# Designing a minibinder against an Acinetobacter peptidase M23 domain protein, swap by swap

The target is a Peptidase M23 domain-containing protein from Acinetobacter.

Target sequence: MGKYKHLITMFFVCFVNAAYAKNSIQSCEEAVTKLTVNKKHDFNLMSKSCDFEENPFIENFLINGKQKRFVNKYSMDGGKWPQKLEAVSIYKQKNKVPVLITLHTQRWDTPTINGVTYSINLYKIINNNEGVNLIDISKILGEDKSGLDGVSDDYMHFKFKDINSIKEWLDKNYK

Starting design, a 67-residue minibinder: MELLKKTPKGLTKKEAEKYIEELKKKAKKEYGKKLKYLFRSPGNDPKVEYWIFKLGNKFIPIEYKKE

Structures and outcomes alike are computed: binding is judged from modelled complexes and how convincing their interfaces look, not from experiments.

## 1. N57G

Asn57 sits in a binder loop. Its side chain rests against the target's Lys145, while its backbone hydrogen-bonds to the target's Ser146. The swap to glycine removes the side chain altogether.

In the N57G variant, the binder's hold on the target is predicted to be stronger, so Gly57 is carried forward. The backbone bond to Ser146 survives and the Lys145 contact goes. Elsewhere, the binder's Lys9 forms a salt bridge with the target's Asp77. Probably little was lost because the bond that matters here never needed a side chain.

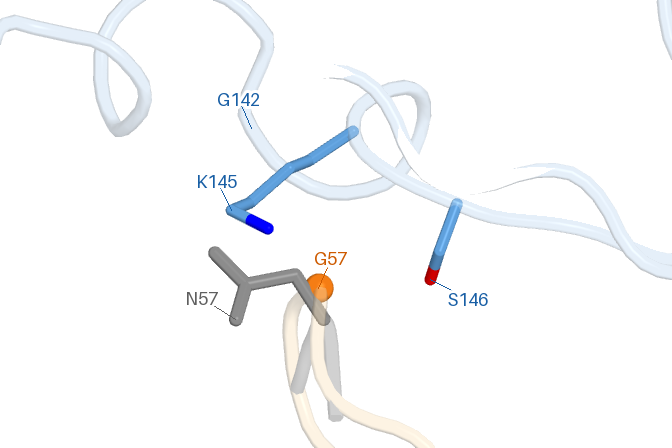
Close-up of N57G with the target's Gly142, Lys145 and Ser146; the old side chain is gray, the new one orange and the target's residues blue. Dashes in these pictures mark polar contacts in a single prediction; the discussion ignores those that don't recur across predictions.

## 2. F39L/G43D

Phe39, on the binder's first strand, packs against the target's Trp108, Ile113, Thr117 and Leu148. Gly43 makes only slight contact with the target's Gly78 and Lys80. This design shortens the first to leucine and gives the second a negative charge.

When F39L/G43D is introduced, the complex with the target is predicted to be far weaker, and the running best stays as it was. Leu39 keeps three of its neighbors but loses Thr117, and Asp43 finds no lasting partner. Tyr37 gains a hydrogen bond to the target's Asp153, but Lys9 loses its salt bridge and Arg40 its packing on Thr112. Leucine's lack of an aromatic ring may contribute, though the two swaps can't be separated.

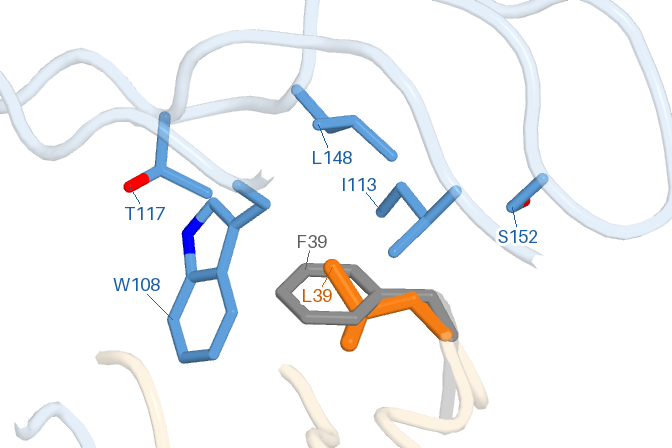
Close-up of F39L with the target's Trp108, Ile113, Thr117, Leu148 and Ser152.

## 3. F59N

Phe59 lies on the third strand, in contact with the target's Met76, Thr117, Tyr118, Ser146 and Gly147. Asparagine is smaller and polar.

It would seem that F59N leaves predicted affinity for the target far lower, so Phe59 stays. The model no longer places residue 59 with confidence, leaving no new contacts to read. A likely reason is that a small polar group can't replace the broad nonpolar surface of the ring.

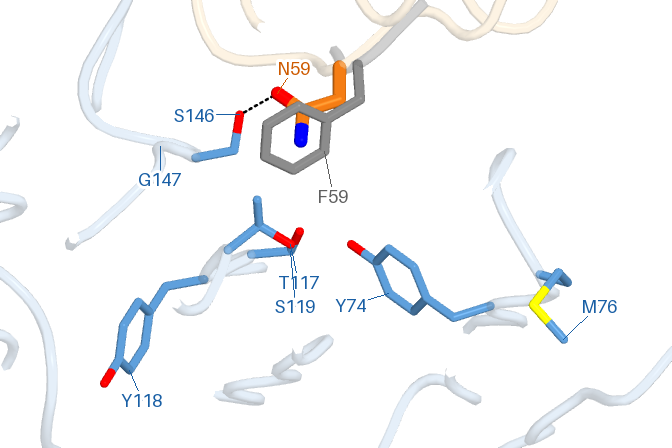
Close-up of F59N with the target's Tyr74, Met76, Thr117, Tyr118, Ser119, Ser146 and Gly147.

## 4. F39Y/K54R

Phe39 returns, this time changed to tyrosine, which keeps the ring and adds a hydroxyl. Alongside it, Lys54 on the second strand becomes arginine. The lysine side chain hydrogen-bonds to the target's backbone at Glu143 and Ser146, and also packs on Ser146.

Once F39Y/K54R is in the sequence, affinity is predicted to be far lower; neither swap is kept. Neither new residue has a trustworthy position in the model, so the contacts can't say which one does the harm. One possibility is that the added hydroxyl sits poorly among the nonpolar neighbors of position 39.

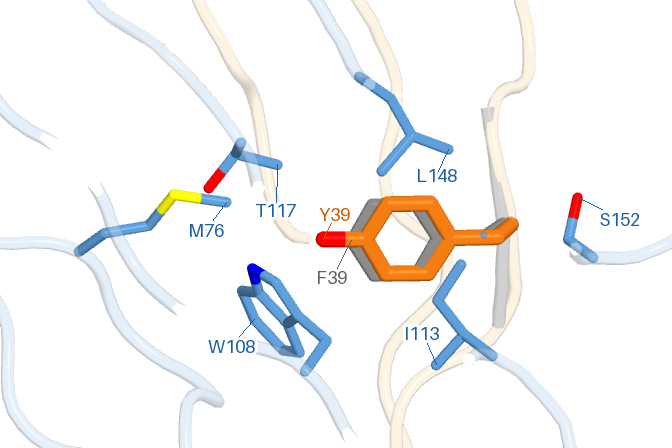
Close-up of F39Y, the variant laid onto the earlier design's pose, with the target's Met76, Trp108, Ile113, Thr117, Leu148 and Ser152.

## 5. S41V/I52V

Ser41, on the first strand, leans on the target's Trp108. Ile52, on the second, touches Met76. Both become valine: one swap trades a polar side chain for a nonpolar one, the other trims a nonpolar side chain slightly.

S41V/I52V — predicted call: better. Both valines join the running best. Val41 now reaches the target's Trp81 and Ile113 as well as Trp108, while Val52 has only a faint touch on Met76. Tyr50 gains a hydrogen bond to the target's backbone at Gly78 and packing on Trp81, though it gives up Asp77. Lys9 loses its salt bridge, and Phe39 its contact with Leu148. The wider nonpolar contact at 41 is a plausible source of the gain, but the pair was tested only together.

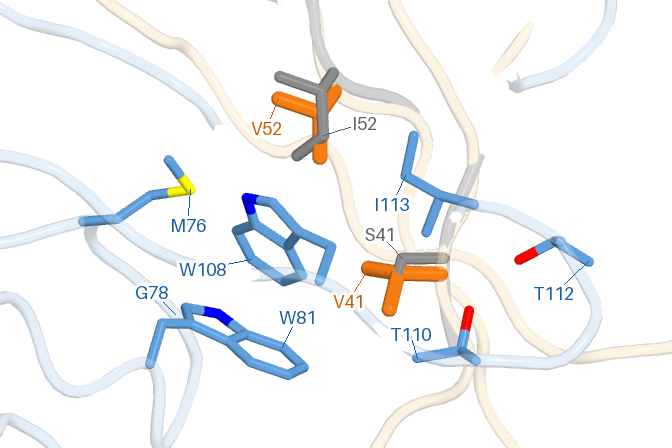
Close-up of S41V/I52V with the target's Met76, Gly78, Trp81, Trp108, Thr110, Thr112 and Ile113.

## 6. K33L/N44D

Lys33 sits in a binder loop with no steady contact to the target. Asn44, in another loop, packs on the target's Lys80. The swaps make the first nonpolar and the second negatively charged.

In the K33L/N44D variant, the binder's hold on the target is predicted to be stronger, and both swaps carry forward. Leu33 still touches nothing on the target, and Asp44 only grazes Gly79 and Lys80. The larger changes are elsewhere: Tyr37 hydrogen-bonds to the target's Asp153, Arg40 forms a salt bridge with that same residue, and Phe39 regains Leu148. Leu38 loses its backbone bond to Ser152, and Pro61 its contact with Asp77. The new contacts around Asp153 may account for the gain, but why these two swaps would bring them about is unclear.

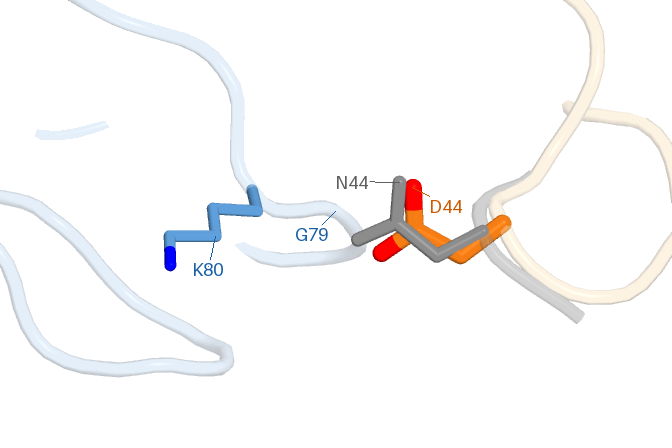
Close-up of N44D with the target's Gly79 and Lys80.

## 7. Y37Q/R40K

Tyr37 and Arg40, both on the first strand, meet at the target's Asp153. Tyr37 hydrogen-bonds to it and packs on it; Arg40 packs on it and forms a salt bridge. Arg40 also packs on Thr112, and its backbone hydrogen-bonds there. Here they become glutamine and lysine.

When Y37Q/R40K is introduced, the complex with the target is predicted to be weaker, and the running best is unchanged. Gln37 makes just a light touch on Met156. Lys40 keeps the backbone bond to Thr112 but not the salt bridge, even though it is still positively charged. Leu38 recovers its backbone bond to Ser152. Losing the hold on Asp153 is the likely cost, shared between the two swaps.

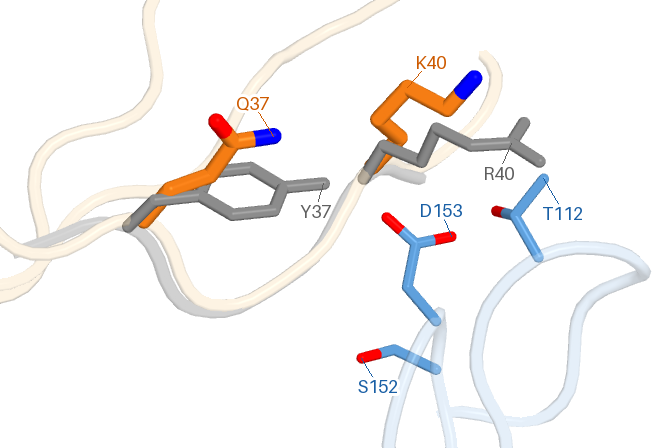
Close-up of Y37Q/R40K with the target's Thr112, Ser152 and Asp153.

## 8. R40S/K54E

Arg40 changes again, now to small, neutral serine. Lys54 becomes glutamate, which reverses its charge. In the running best, Lys54 forms a salt bridge with the target's Glu143 as well as its hydrogen bonds to the backbone of Glu143 and Ser146.

It would seem that R40S/K54E leaves predicted affinity for the target far lower, and both original residues stay. The model gives no reliable position for either replacement. A negative charge at 54 would be expected to repel Glu143, while Ser40 can't form a salt bridge with Asp153; the two effects are not separated here.

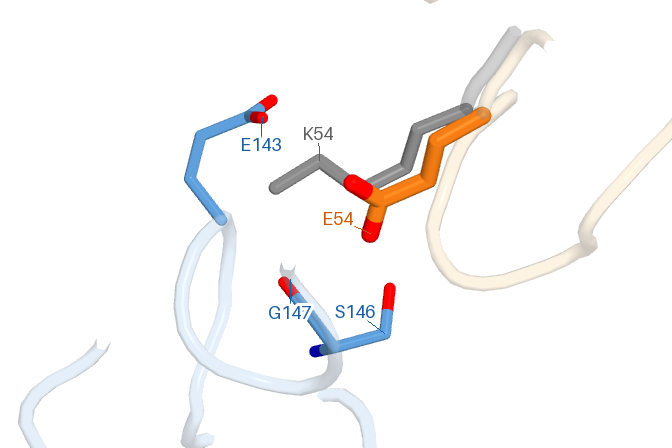
Close-up of K54E, the variant laid onto the earlier design's pose, with the target's Glu143, Ser146 and Gly147.

## 9. V52F/K54N

Val52 barely reaches the target's Met76, so phenylalanine tests a much larger side chain there. Lys54 becomes asparagine, which is polar but uncharged.

Once V52F/K54N is in the sequence, affinity is predicted to be far lower, and neither swap is kept. Asn54 still hydrogen-bonds to the backbone of Glu143 and Ser146, but the salt bridge is gone. Phe52 packs on the target's Trp108. The whole binder shifts, and Leu38 loses Met156, Val41 loses Trp81 and Tyr50 loses its bond to Gly78. The bulk of Phe52 may be what displaces its neighbors, though the lost charge at 54 could matter too.

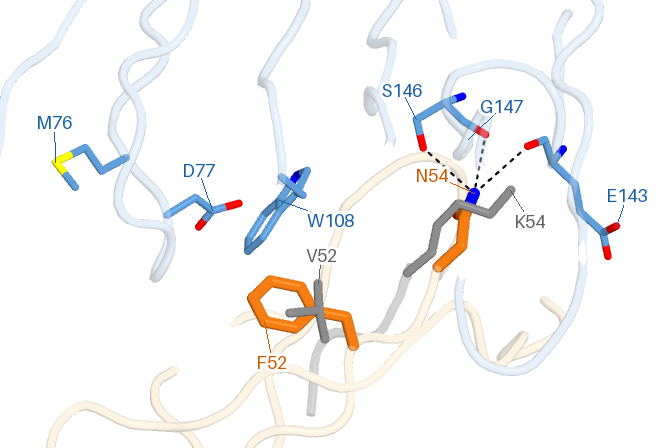
Close-up of V52F/K54N with the target's Met76, Asp77, Trp108, Glu143, Ser146 and Gly147.

## 10. F39Y/P42I

Tyrosine is tried again at 39, with a different partner. Pro42, near the end of the first strand, packs on the target's Thr110 and Thr112, and here becomes isoleucine.

F39Y/P42I — predicted call: much worse. The running best stands. Neither side chain is placed with confidence, so the contacts don't explain the result. Tyrosine's extra polar group is again a candidate, but so is the loss of proline's rigid ring.

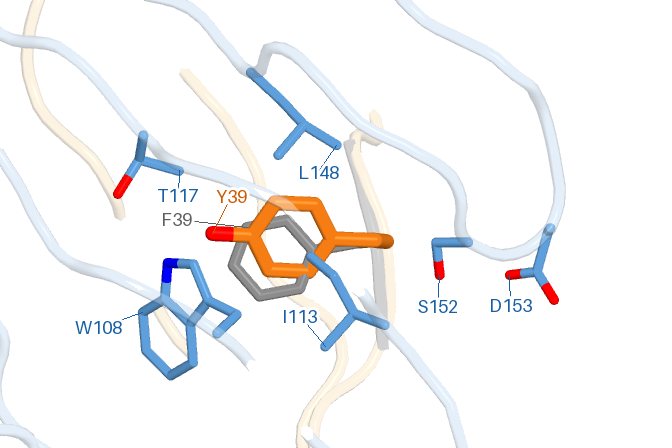
Close-up of F39Y, the variant laid onto the earlier design's pose, with the target's Trp108, Ile113, Thr117, Leu148, Ser152 and Asp153.

## 11. Y50A/F59V

Tyr50, on the second strand, hydrogen-bonds to the target's backbone at Gly78 and packs on Gly78 and Trp81. Phe59 covers Met76, Thr117, Tyr118, Ser146 and Gly147. Alanine and valine are both nonpolar, but much smaller.

In the Y50A/F59V variant, the binder's hold on the target is predicted to be far weaker, so both aromatics remain. The model is unsure where either new side chain goes. Two rings disappear at once, and the likely problem is lost contact area, with no way to divide the blame.

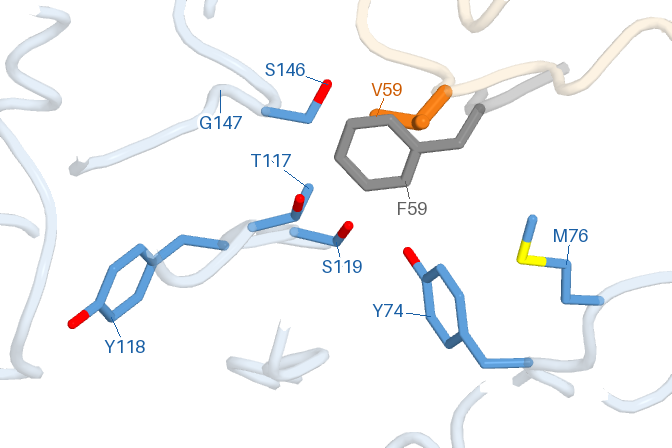
Close-up of F59V with the target's Tyr74, Met76, Thr117, Tyr118, Ser119, Ser146 and Gly147.

## 12. L38V/P42I

Leu38, on the first strand, packs on the target's Met156. Valine shortens it, and Pro42 again becomes isoleucine.

When L38V/P42I is introduced, the complex with the target is predicted to be far weaker, and neither swap is carried forward. Val38 trades Met156 for Leu148 and regains a backbone bond to Ser152. Ile42 keeps Thr112 but loses Thr110. Lys36 gains a salt bridge with Glu143, while Arg40 loses its own with Asp153 and Tyr50 lets go of Gly78. The losses at Arg40 and Tyr50 probably outweigh the gains, but which swap causes them is unknown.

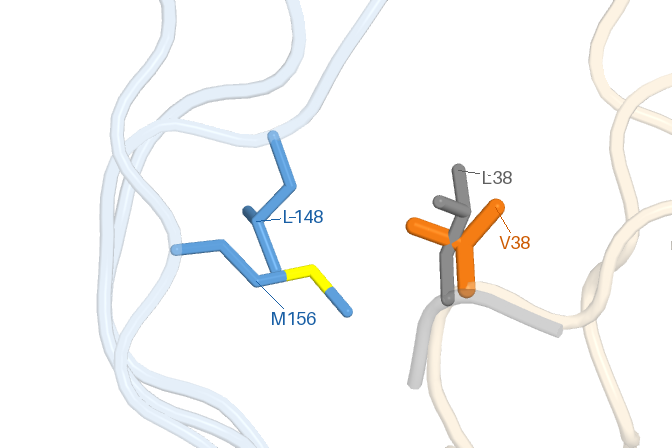
Close-up of L38V with the target's Leu148 and Met156.

## 13. E49N/K54G

Glu49, on the second strand, only brushes the target's Thr112. Lys54 holds Glu143 and Ser146. The first becomes asparagine, and the second loses its side chain entirely.

It would seem that E49N/K54G leaves predicted affinity for the target far lower; Glu49 and Lys54 stay. Neither new residue has a steady target contact, and Arg40 loses its packing on Thr112 and Phe59 its packing on Tyr118. Since Glu49 contributed so little contact, the missing lysine is the likelier cause, though the pairing leaves some doubt.

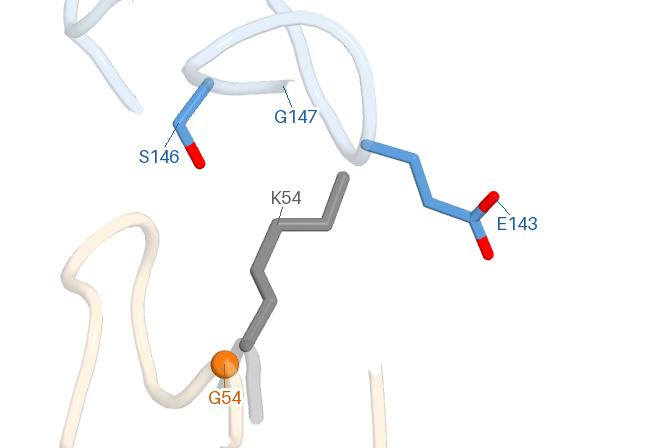
Close-up of K54G with the target's Glu143, Ser146 and Gly147.

## 14. F39S/V41M

Phe39 becomes small, polar serine. Val41, which now packs on the target's Trp81, Trp108, Thr110 and Ile113, becomes the longer methionine.

Once F39S/V41M is in the sequence, affinity is predicted to be far lower, and the running best keeps both residues. Neither replacement has a dependable position in the model. Serine offers almost nothing to the nonpolar neighbors of 39, which is a reasonable suspicion, but the effect of Met41 remains unknown.

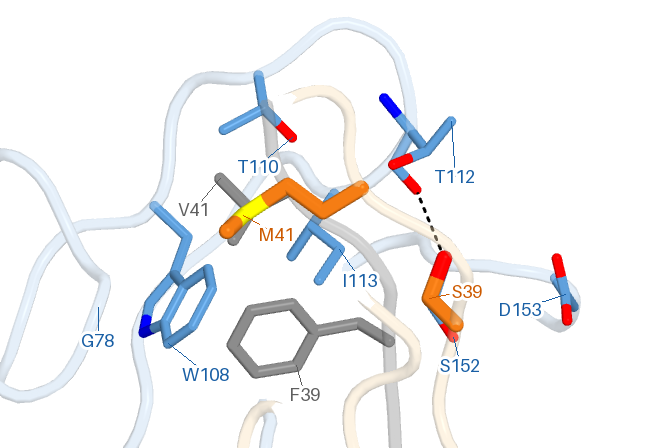
Close-up of F39S/V41M with the target's Gly78, Trp108, Thr110, Thr112, Ile113, Ser152 and Asp153.

## 15. P42G

Pro42 is now changed alone. Glycine removes the ring that packs on the target's Thr110 and Thr112.

P42G — predicted call: worse. Proline stays. Gly42 only skims Trp81 and Thr112, and Leu38's regained backbone bond to Ser152 doesn't make up for it. The simplest reading is lost packing, perhaps along with a more flexible backbone.

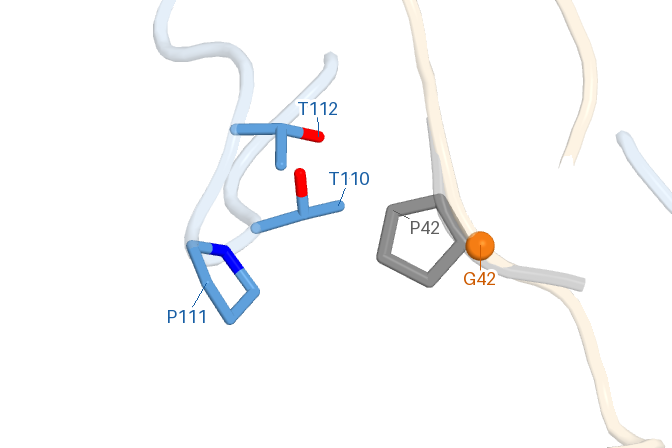
Close-up of P42G with the target's Thr110, Pro111 and Thr112.

## 16. Y37A/K54R

Tyr37, which bonds to and packs on the target's Asp153, is cut back to alanine. Lys54 becomes arginine once more, keeping its positive charge.

In the Y37A/K54R variant, the binder's hold on the target is predicted to be far weaker, and neither swap is adopted. Both positions are unresolved in the model. Ala37 can't hydrogen-bond through its side chain, and arginine's bulkier head group may not suit the place lysine fills; either could be responsible.

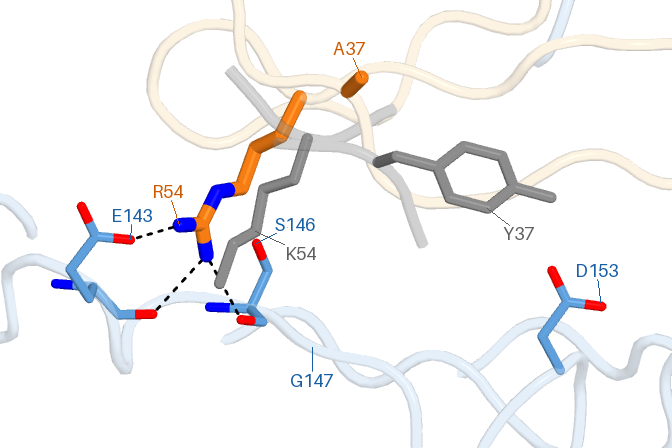
Close-up of Y37A/K54R with the target's Glu143, Ser146, Gly147 and Asp153.

## 17. R40E/Y50F

Arg40, the salt-bridge partner of the target's Asp153, becomes negatively charged glutamate. Tyr50 becomes phenylalanine, which keeps the ring but drops the hydroxyl.

When R40E/Y50F is introduced, the complex with the target is predicted to be weaker, and the running best is unchanged. Glu40 keeps only the backbone bond to Thr112. Phe50 still packs on Gly78 and Trp81 but loses the hydrogen bond. Tyr37 also loses its bond to Asp153, while Leu38 regains one to Ser152 through its backbone. Like charges at Glu40 and Asp153 probably hurt, and the missing hydroxyl may add to it.

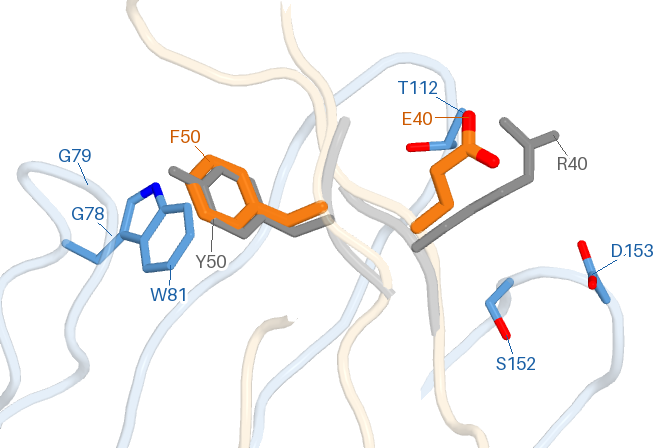
Close-up of R40E/Y50F with the target's Gly78, Gly79, Trp81, Thr112, Ser152 and Asp153.

## 18. F59H

Phe59 is changed alone again, to histidine, which has a ring but a smaller and more polar one.

It would seem that F59H leaves predicted affinity for the target far lower, so phenylalanine stays. His59 packs on Thr117 and Ser146 and hydrogen-bonds to Ser146, but loses Met76, Tyr118 and Gly147. Asp44 gains a salt bridge with Lys80, while Leu38, Tyr50 and Lys54 each lose packing. One new polar bond seems a poor trade for so much nonpolar contact.

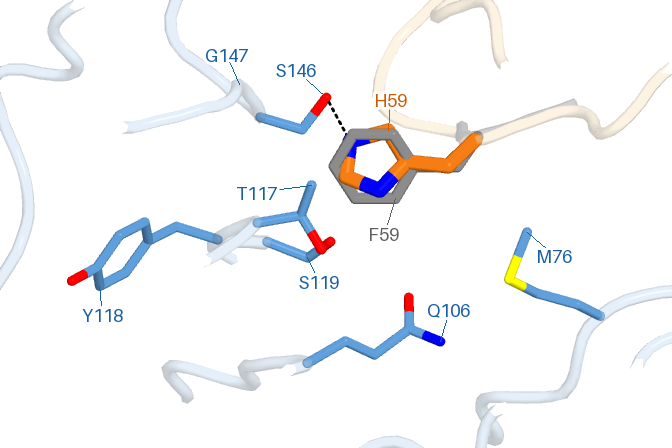
Close-up of F59H with the target's Met76, Gln106, Thr117, Tyr118, Ser119, Ser146 and Gly147.

## The final design

The overall best is the design reached with K33L/N44D, which also carries N57G and S41V/I52V. It is predicted to bind far more strongly than the starting design, and its modelled interface is confident.

Final design: MELLKKTPKGLTKKEAEKYIEELKKKAKKEYGLKLKYLFRVPGDDPKVEYWVFKLGGKFIPIEYKKE

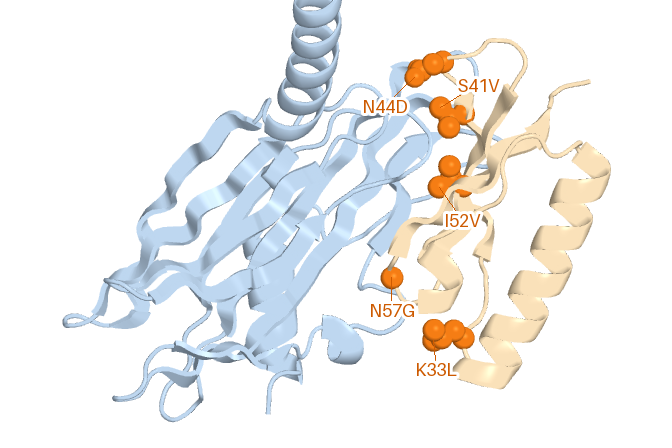
The whole final complex, with the target in pale blue, the binder in pale orange and the side chains that differ from the start as orange spheres.

## What this target wants from a binder

The predictions favor a broad aromatic and nonpolar face, held at its edges by a few well-placed polar and charged groups.

Phe59 is the clearest case. Asparagine and histidine each fail badly there on their own, so the position favors a large, nonpolar ring. Phe39 looks similar: leucine, tyrosine and serine all go with much weaker predictions, but always beside a second swap. At 41, valine is favored over serine with the same caution, and methionine's effect is unresolved. Pro42 is worth keeping, since glycine alone weakens the prediction and isoleucine appears only in failing pairs.

Lys54 should probably stay lysine. Arginine, glutamate, asparagine and glycine all appear in far weaker designs, though never alone. Arg40 and Tyr37 face the target's Asp153, where the predictions favor a positive charge at 40 and a tyrosine at 37. Lysine in place of Arg40 loses the salt bridge, so charge alone may not be enough. Tyr50 seems to use both its ring and its hydroxyl, and Leu38 is best left alone until it is tested by itself.

Position 57 needs only its backbone, and glycine suits it. Position 52 seems to favor a modest side chain such as valine over a bulky phenylalanine. What to avoid is polar or shrunken side chains at 59 and probably 39, negative charge facing Asp153 or Glu143, and added bulk at 52.